Edits to a nanobody against a Sulfurimonas thioredoxin family protein

The starting design is a 119-residue nanobody modelled mainly against the loops of its target, a thioredoxin family protein from an unclassified Sulfurimonas. All structures and binding changes here are computed predictions, not observations.

Target sequence: MNKLLWLLLPLLADAVDWRSWEQGKAEAHESGRNILAALVRDDCHYCHDMEQAVFNDGAMSRWVEGCFVPVKINLSKRDVPFKARVPMTPTFVILQPDGSIIKTVPGSWNREDFTALTASACTKE

Starting binder: EVQLLESGGGLVQPGGSLRLSCAASGRTLSSYSVAWFRQAPGKERELVSEIDLDGYIYYADSVKGRFTISRDNSKNTLYLQMNSLKPEDTAVYYCNAIRVSGGRMYNYWGQGTLVTVSS

Computed backbone of the complex, before any changes:
């Protein structure tokens, strides 16, 4: 009983664990989950606001981790590593494990709208 | 709905220059992410340059230092100044605009203008 309770505490982490692009591709191949690539910049206040309101929420982070391999790509530090239009930051690109793009979701969103815009690309069984 | 019309393509010798124009109608380009793409025969369409909604400008490595993208909002026109042209710049050049609404991207394309760089 107590050991199972302690194991459950780490599974209730309060934030998304963002992978690098290289780590995320490898994990996506192994797990079969789609990649959720967050394209951001250092000077993007909407990116920071969304991090606090959406990706630092515990229930939301568990949902994201269950559906996707979450990847953060900072465009202040590197170019987009795949062929996609990025009309603004943040922009979210969902890719299959083979790197093909399923969906692009530009903009900053609350938890409910982000879930609604991305749920169709969740491959969780 | 925005409509896009490219002009300024033609035949030019290596080392020459051309200026492409993309006139927009229906809506103002100031609310769009705007770009130039090109497609050479037998190749996939590739991004050449972009001005995004935040004002950031991108250039493909193959054109950096030779091409300049600009926008004149008073004329609702996007430009591509192409200098030091090379045979590998030969392509149909397309104007592209993206409007973002409701978490979706709406792409609008011009018909293209042919640029041929040959001696």
């Amino acid at each position: 009983m107590n050991k199972l309770l302690w194991l459950l505490l780490p599974l209730l982490a309060d934030a998304v664990d963002w992978r690098s692009w290289e780590q995320g591709k490898a994990e996506a191949h192994e797990s079969g989950r789609n990649i959720l690539a967050a394209l951001v910049r250092d000077d993007c206040h909407y990116c920071h606001d969304m991090e606090q309101a959406v990706f630092n929420d515990g229930a939301m982070s568990r949902w994201v981790e269950g559906c996707f391999v979450p990847v953060k790509i900072n465009l202040s530090k590197r170019d987009v590593p795949f062929k996609a239009r990025v009309p603004m930051t943040p922009t979210f690109v969902i890719l299959q494990p083979d790197g093909s793009i399923i969906k692009t979701v530009p903009g900053s969103w609350n938890r409910e709208d982000f879930t609604a815009l991305t749920a169709s690309a969740c491959t969780k069984e | 709905e925005v409509q896009l019309l490219e002009s300024g393509g033609g035949l030019v010798q290596p080392g020459g220059s051309l200026r492409l124009s993309c006139a927009a109608s229906g809506r103002t380009l100031s609310s769009y992410s705007v770009a130039w793409f090109r497609q050479a025969p037998g190749k996939e369409r590739e991004l050449v340059s972009e001005i995004d909604l935040d004002g950031y400008i991108y250039y493909a490595d193959s054109v950096k230092g030779r091409f300049t993208i600009s926008r004149d909002n008073s004329k609702n026109t996007l430009y591509l100044q192409m200098n030091s042209l090379k045979p590998e710049d030969t392509a149909v050049y397309y104007c592209n605009a993206i409007r973002v609404s409701g978490g979706r991207m709406y792409n609008y394309w011009g018909q293209g203008t042919l640029v041929t760089v040959s001696s």

Numbering runs sequentially along each chain, without an antibody scheme. Target Arg85 forms a salt bridge with binder Glu50, hydrogen bonds with binder Ser33 and Asn96, and rests against binder Phe37 and Ile98. The binder's CDR2 loop lies along target Pro87, Met88 and Thr89 and reaches Arg41 and Asp43, while its CDR3 loop extends to target Thr104 and Pro106. Binder Glu44 pairs with target Lys83.

Each mutant is made from, and compared with, the working design, meaning the best so far.

1. Problem: How does valine 100 to leucine change affinity for the target?
Solution: It is predicted to lower it, so valine stays. Binder Val100 touches target Pro87, Met88 and Pro106. Leucine loses Pro87, and the salt bridge to target Lys83 also disappears. The shorter valine may fit this nonpolar patch better.

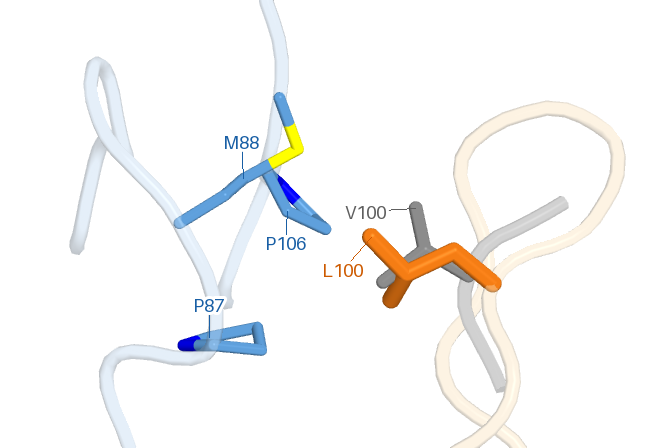
Valine 100 to leucine beside target Pro87, Met88 and Pro106, with the old side chain gray, the new one orange and target residues blue. Only one of the repeated predictions is pictured each time, with dashes for its possible hydrogen bonds; the text counts only contacts that most of the models share.

2. Problem: Should serine 33 to tyrosine be considered a gain-of-binding mutant?
Solution: No, a large loss is predicted, and serine stays. Binder Ser33, in CDR1, hydrogen bonds to target Arg85 and touches Pro87. The mutant cannot be placed reliably, perhaps because a ring is too bulky here.

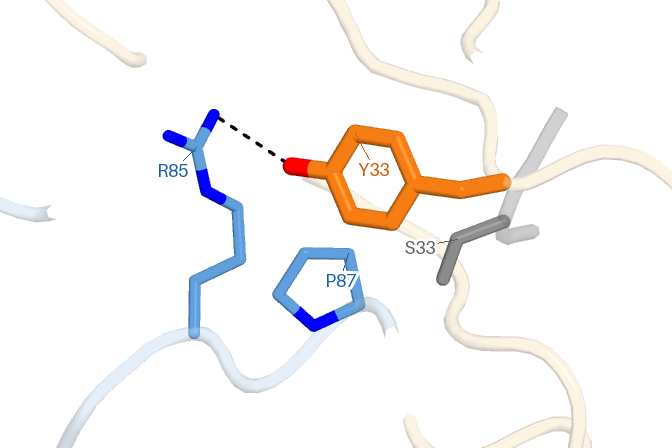
Serine 33 to tyrosine, with target Arg85 and Pro87.

3. Problem: Does leucine 53 to phenylalanine weaken or strengthen the association?
Solution: Neither, by prediction, so leucine stays. Both residues touch target Met88 and form a backbone hydrogen bond with Pro87. The ring trades packing against target Pro87 for Tyr46, while polar contacts elsewhere come and go, possibly cancelling out.

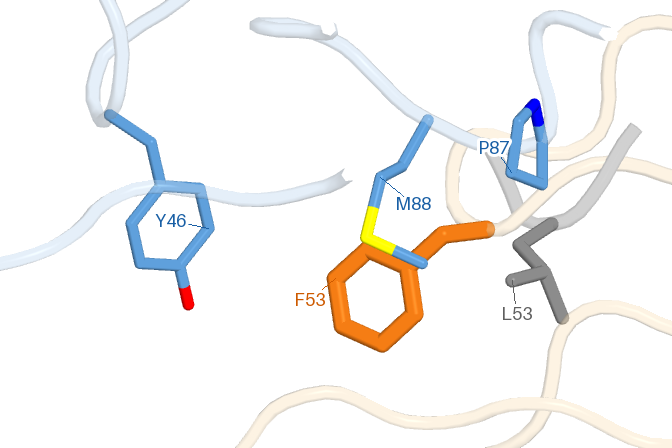
Leucine 53 to phenylalanine, with target Tyr46, Pro87 and Met88.

4. Problem: Is glycine 102 to serine worth making?
Solution: Not for binding, as little change is expected. Binder Gly102, in CDR3, only grazes target Trp109 and Leu117, and serine grazes Trp109 alone. Neither seems to contribute much, and glycine stays.

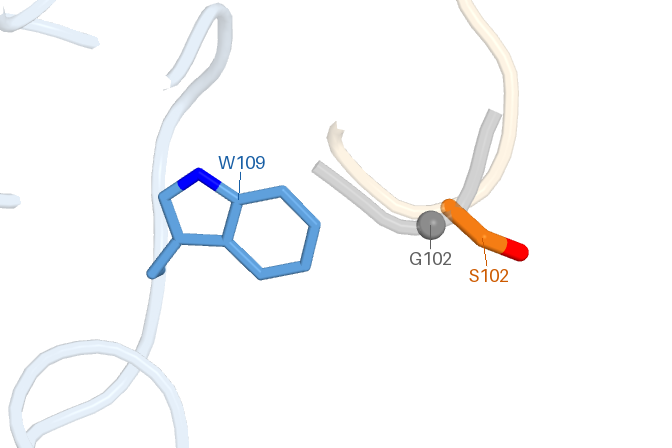
Glycine 102 to serine, with target Trp109.

5. Problem: Does tyrosine 56 to phenylalanine reduce the binder's hold on the target?
Solution: No, the predicted hold is about the same. Removing the hydroxyl costs a hydrogen bond to target Asp43, but the ring still lies against Arg41. That bond appears dispensable, though the edit is not adopted.

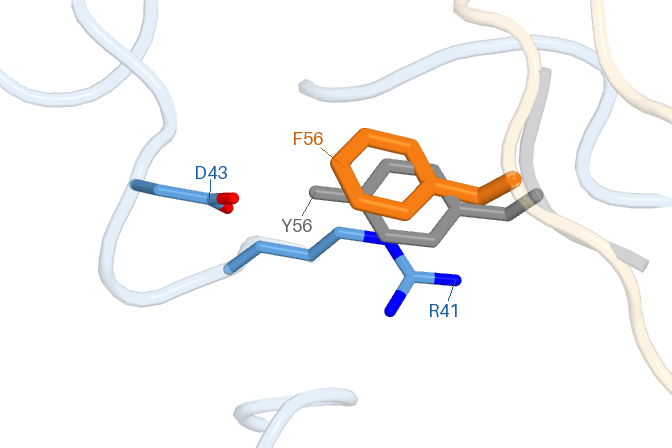
Tyrosine 56 to phenylalanine, with target Arg41 and Asp43.

6. Problem: Do aspartate 52 to phenylalanine and leucine 53 to isoleucine make the binder stickier?
Solution: Yes, stickier in the model, and this mutant becomes the working design. Binder Asp52 touches only target Pro87, whereas Phe52 also reaches Leu75 and Met88. Binder Ile53 keeps the backbone bond to target Pro87 but packs only against Met88. Binder Asp54 gains a salt bridge to target Arg41, while hydrogen bonds to target Thr89 and Asp43 vanish. Covering more nonpolar surface plausibly helps, but the gain belongs to the pair.

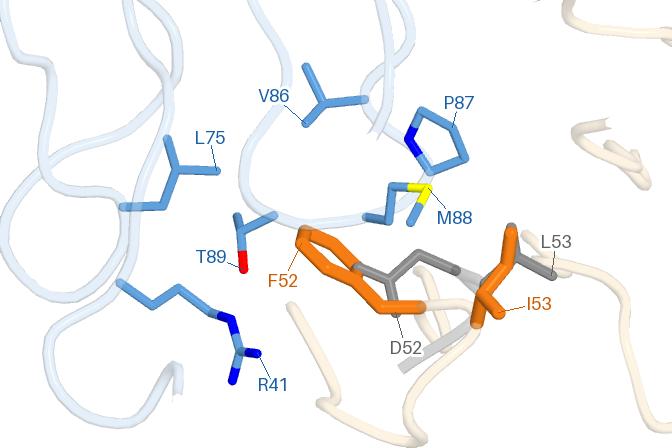
Aspartate 52 to phenylalanine and leucine 53 to isoleucine, with target Arg41, Leu75, Pro87 and Met88.

7. Problem: How do phenylalanine 52 to valine and tyrosine 56 to phenylalanine change affinity?
Solution: They lower the predicted affinity and are dropped. Binder Val52 keeps target Pro87 but loses Leu75 and Met88, and binder Phe56 now only brushes target Arg41. The binder shifts, and its Ile53 loses the backbone bond. Since the edit at 56 is neutral in mutant 5, shrinking residue 52 is the likelier cause.

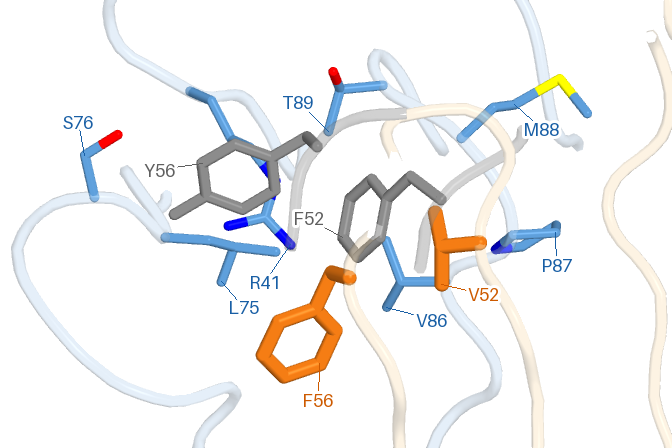
Phenylalanine 52 to valine and tyrosine 56 to phenylalanine, with target Arg41, Leu75, Pro87 and Met88.

8. Problem: Should methionine 105 to valine be considered a gain-of-binding mutant?
Solution: No, computed binding falls sharply, so methionine stays. Binder Met105, in CDR3, spans target Pro87, Thr104 and Pro106. Valine retains only Pro106, suggesting that this position needs reach as well as nonpolar character.

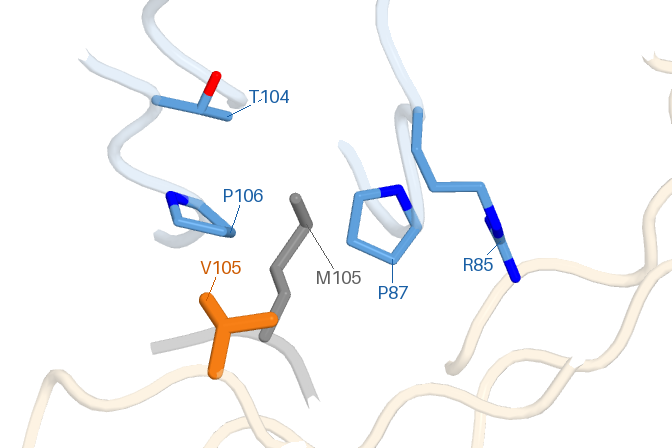
Methionine 105 to valine, with target Pro87, Thr104 and Pro106.

9. Problem: Does tyrosine 56 to tryptophan weaken or strengthen the association?
Solution: It is expected to do neither, and tyrosine stays. Either ring rests on target Arg41, so the larger one finds no new partner. Binder Ile53 loses touch with target Met88 at no evident cost.

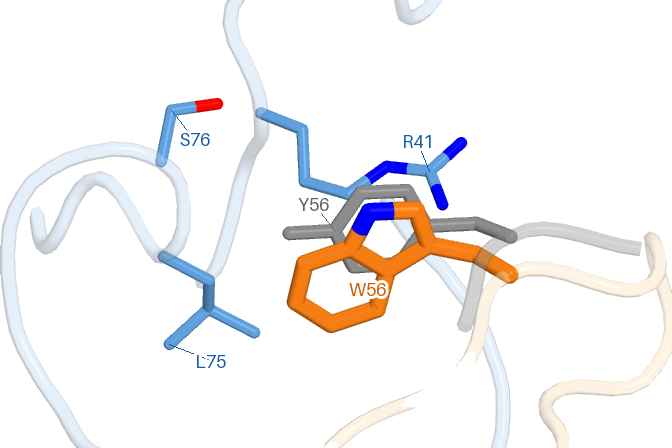
Tyrosine 56 to tryptophan, with target Arg41, Leu75 and Ser76.

10. Problem: Are tyrosine 56 to asparagine and glycine 102 to leucine worth making?
Solution: Probably not; binding is predicted to fall, and neither is kept. The binder sits differently, with its residue 56 leaving target Arg41 to skim Lys83, and its Leu102 making no lasting contact where glycine grazed target Trp109. Losing the ring may matter, but the two effects cannot be separated.

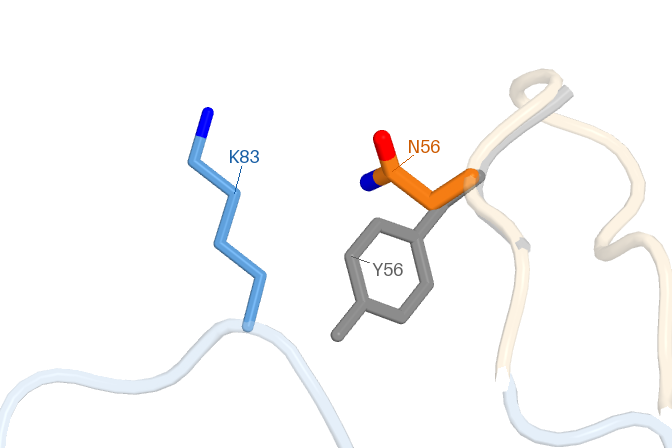
Tyrosine 56 to asparagine near target Lys83, with the old binder laid onto the new pose.

11. Problem: Does isoleucine 53 to methionine reduce the binder's hold?
Solution: Yes, the modelled hold is reduced, so isoleucine stays. Methionine preserves the backbone bond to target Pro87 and the contact with Met88, and even adds packing against Pro87. The contacts do not explain the loss.

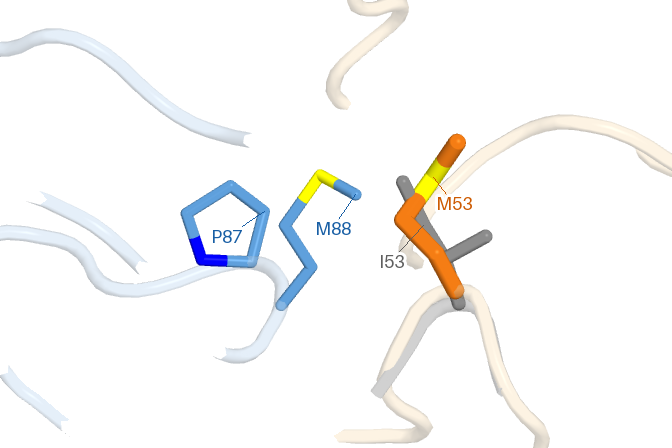
Isoleucine 53 to methionine, with target Pro87 and Met88.

12. Problem: Does aspartate 54 to glutamate make the binder stickier?
Solution: Yes, it is predicted to, and the edit joins the working design. Binder Glu54 keeps the salt bridge to target Arg41, adds packing against Met88, and hydrogen bonds to both the backbone and side chain of Thr89. One extra methylene apparently lets the acid reach both polar partners.

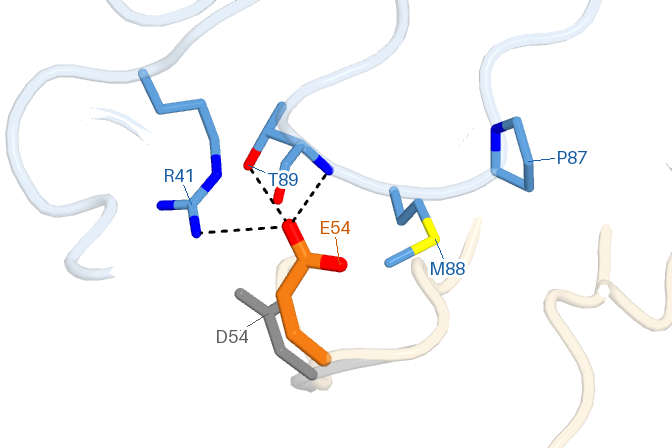
Aspartate 54 to glutamate, with target Arg41, Met88 and Thr89.

13. Problem: How does glutamate 54 to methionine change affinity?
Solution: It greatly lowers predicted affinity, so glutamate stays. No dependable placement emerges. Methionine has similar length but no carboxylate, which suggests that the polar bonds to target Arg41 and Thr89 matter more than reach alone.

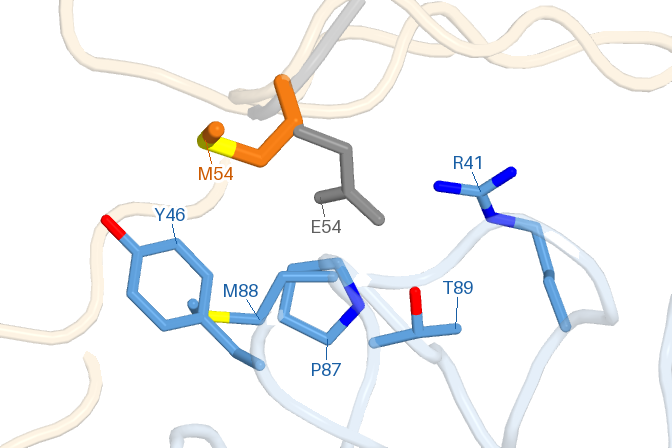
Glutamate 54 to methionine, laid onto the earlier design's pose, with target Arg41, Met88 and Thr89.

14. Problem: Should serine 33 to aspartate with tyrosine 56 to lysine be considered a gain-of-binding mutant?
Solution: No, a large loss is computed, and both edits are dropped. Binder Ser33 contacts target Arg85 and Pro87, and binder Tyr56 lies on target Arg41, but the mutant's position is uncertain. Aspartate might crowd binder Glu50 around target Arg85, or lysine might repel target Arg41; either or both could be responsible.

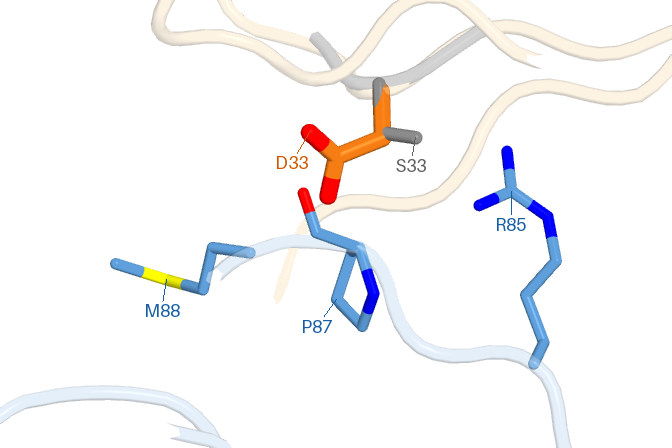
Serine 33 to aspartate, laid onto the earlier design's pose, with target Arg85, Pro87 and Met88.

15. Problem: Does phenylalanine 52 to histidine weaken or strengthen the association?
Solution: It weakens it in the model, so phenylalanine stays. Binder Phe52 now covers target Leu75, Pro87, Met88 and Thr89, whereas histidine touches only Pro87. Elsewhere, binder Ser33 switches its hydrogen bond from target Arg85 to Pro87, and the bridge to target Lys83 breaks. As with mutant 7, a large nonpolar ring seems to suit this patch better.

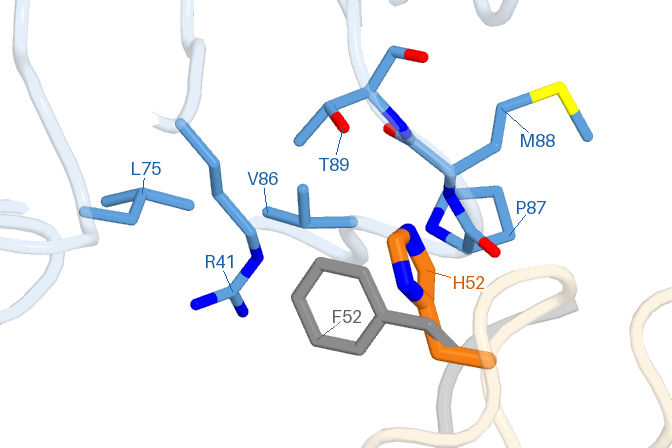
Phenylalanine 52 to histidine, with target Leu75, Pro87, Met88 and Thr89.

16. Problem: Is isoleucine 53 to valine worth making?
Solution: Not for binding; no real change is expected, and isoleucine stays. Valine gives up packing against target Pro87 but keeps the backbone bond to it and the contact with Met88, which appears to be enough for this smaller side chain.

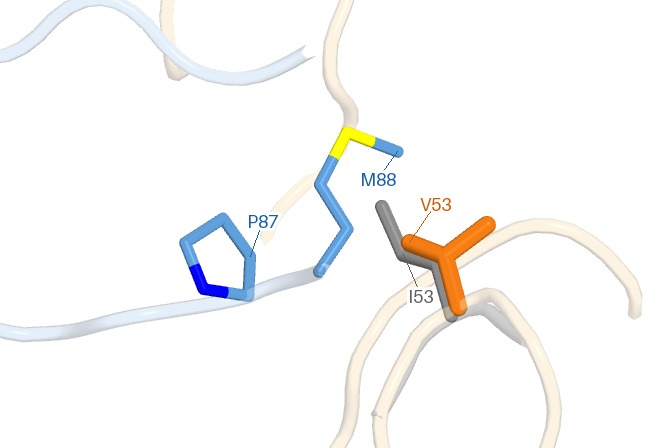
Isoleucine 53 to valine, with target Pro87 and Met88.

17. Problem: Do asparagine 96 to glutamate and isoleucine 98 to aspartate reduce the binder's hold?
Solution: Yes, the predicted hold is far weaker, and neither is kept. Binder Asn96 hydrogen bonds to target Arg85, and binder Ile98 lies against target Arg85 and Pro87. The mutant has no trustworthy pose. The new acids may be costly to bury beside an arginine already paired with binder Glu50, though neither edit is tested alone.

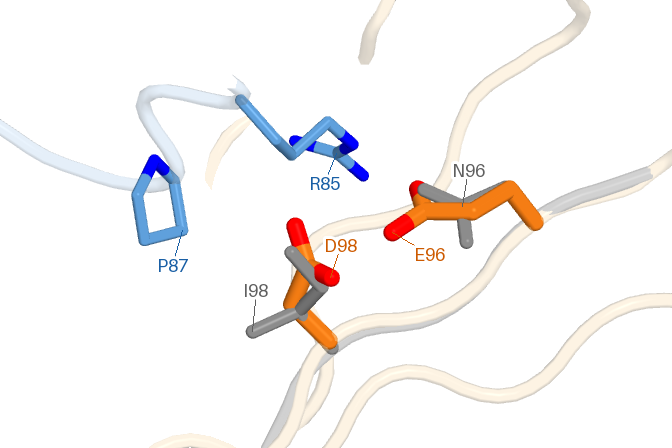
Asparagine 96 to glutamate and isoleucine 98 to aspartate, laid onto the earlier design's pose, with target Arg85 and Pro87.

18. Problem: Does asparagine 96 to lysine make the binder stickier?
Solution: No, much less sticky by prediction, so asparagine stays. The model cannot settle where this mutant sits. Replacing a hydrogen bond partner of target Arg85 with a longer, positive side chain plausibly causes crowding and repulsion.

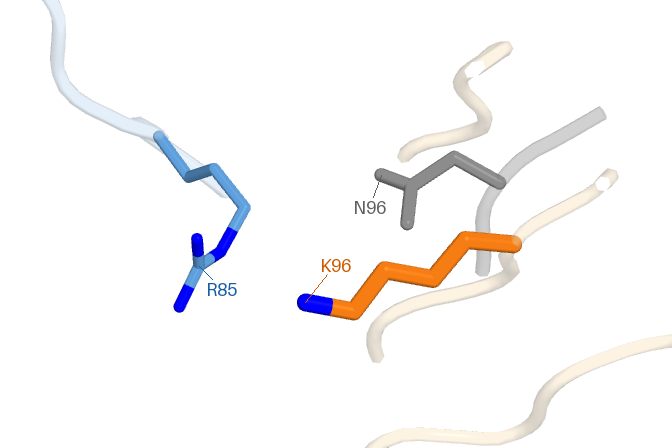
Asparagine 96 to lysine, with target Arg85.

The best design overall is mutant 12, carrying aspartate 52 to phenylalanine, leucine 53 to isoleucine and aspartate 54 to glutamate. It is predicted to bind better than the start, with a confidently modelled interface. There, binder Tyr58 also hydrogen bonds to target Asp79, which lies near the like charge of binder Asp61.

Final binder: EVQLLESGGGLVQPGGSLRLSCAASGRTLSSYSVAWFRQAPGKERELVSEIFIEGYIYYADSVKGRFTISRDNSKNTLYLQMNSLKPEDTAVYYCNAIRVSGGRMYNYWGQGTLVTVSS

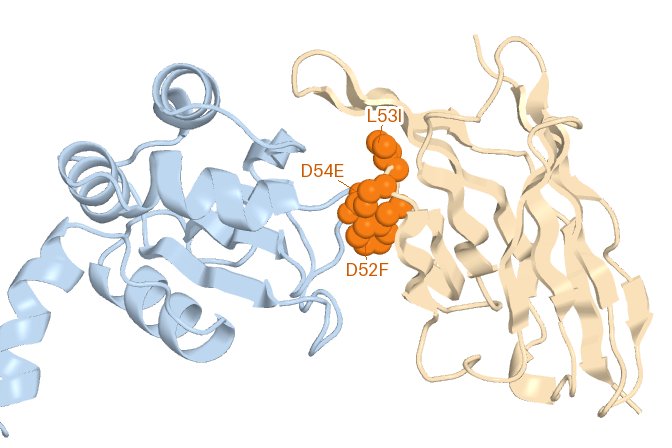
The final complex, with the target pale blue, the binder pale orange and side chains that differ from the start as orange spheres.

The predictions favor a binder that surrounds target Arg85 and covers the nonpolar surface around Pro87 and Met88. In CDR2, that means a large nonpolar ring at 52, isoleucine or valine rather than methionine at 53, and glutamate at 54 to link target Arg41 and Thr89. Binder position 56 accepts tyrosine, phenylalanine or tryptophan. In CDR3, valine at 100 and the long methionine at 105 are favored against target Pro87 and Pro106. Around target Arg85, the predictions favor keeping the binder's small Ser33, neutral Asn96 and nonpolar Ile98 alongside its unedited Glu50, and avoiding added bulk or further charge of either sign.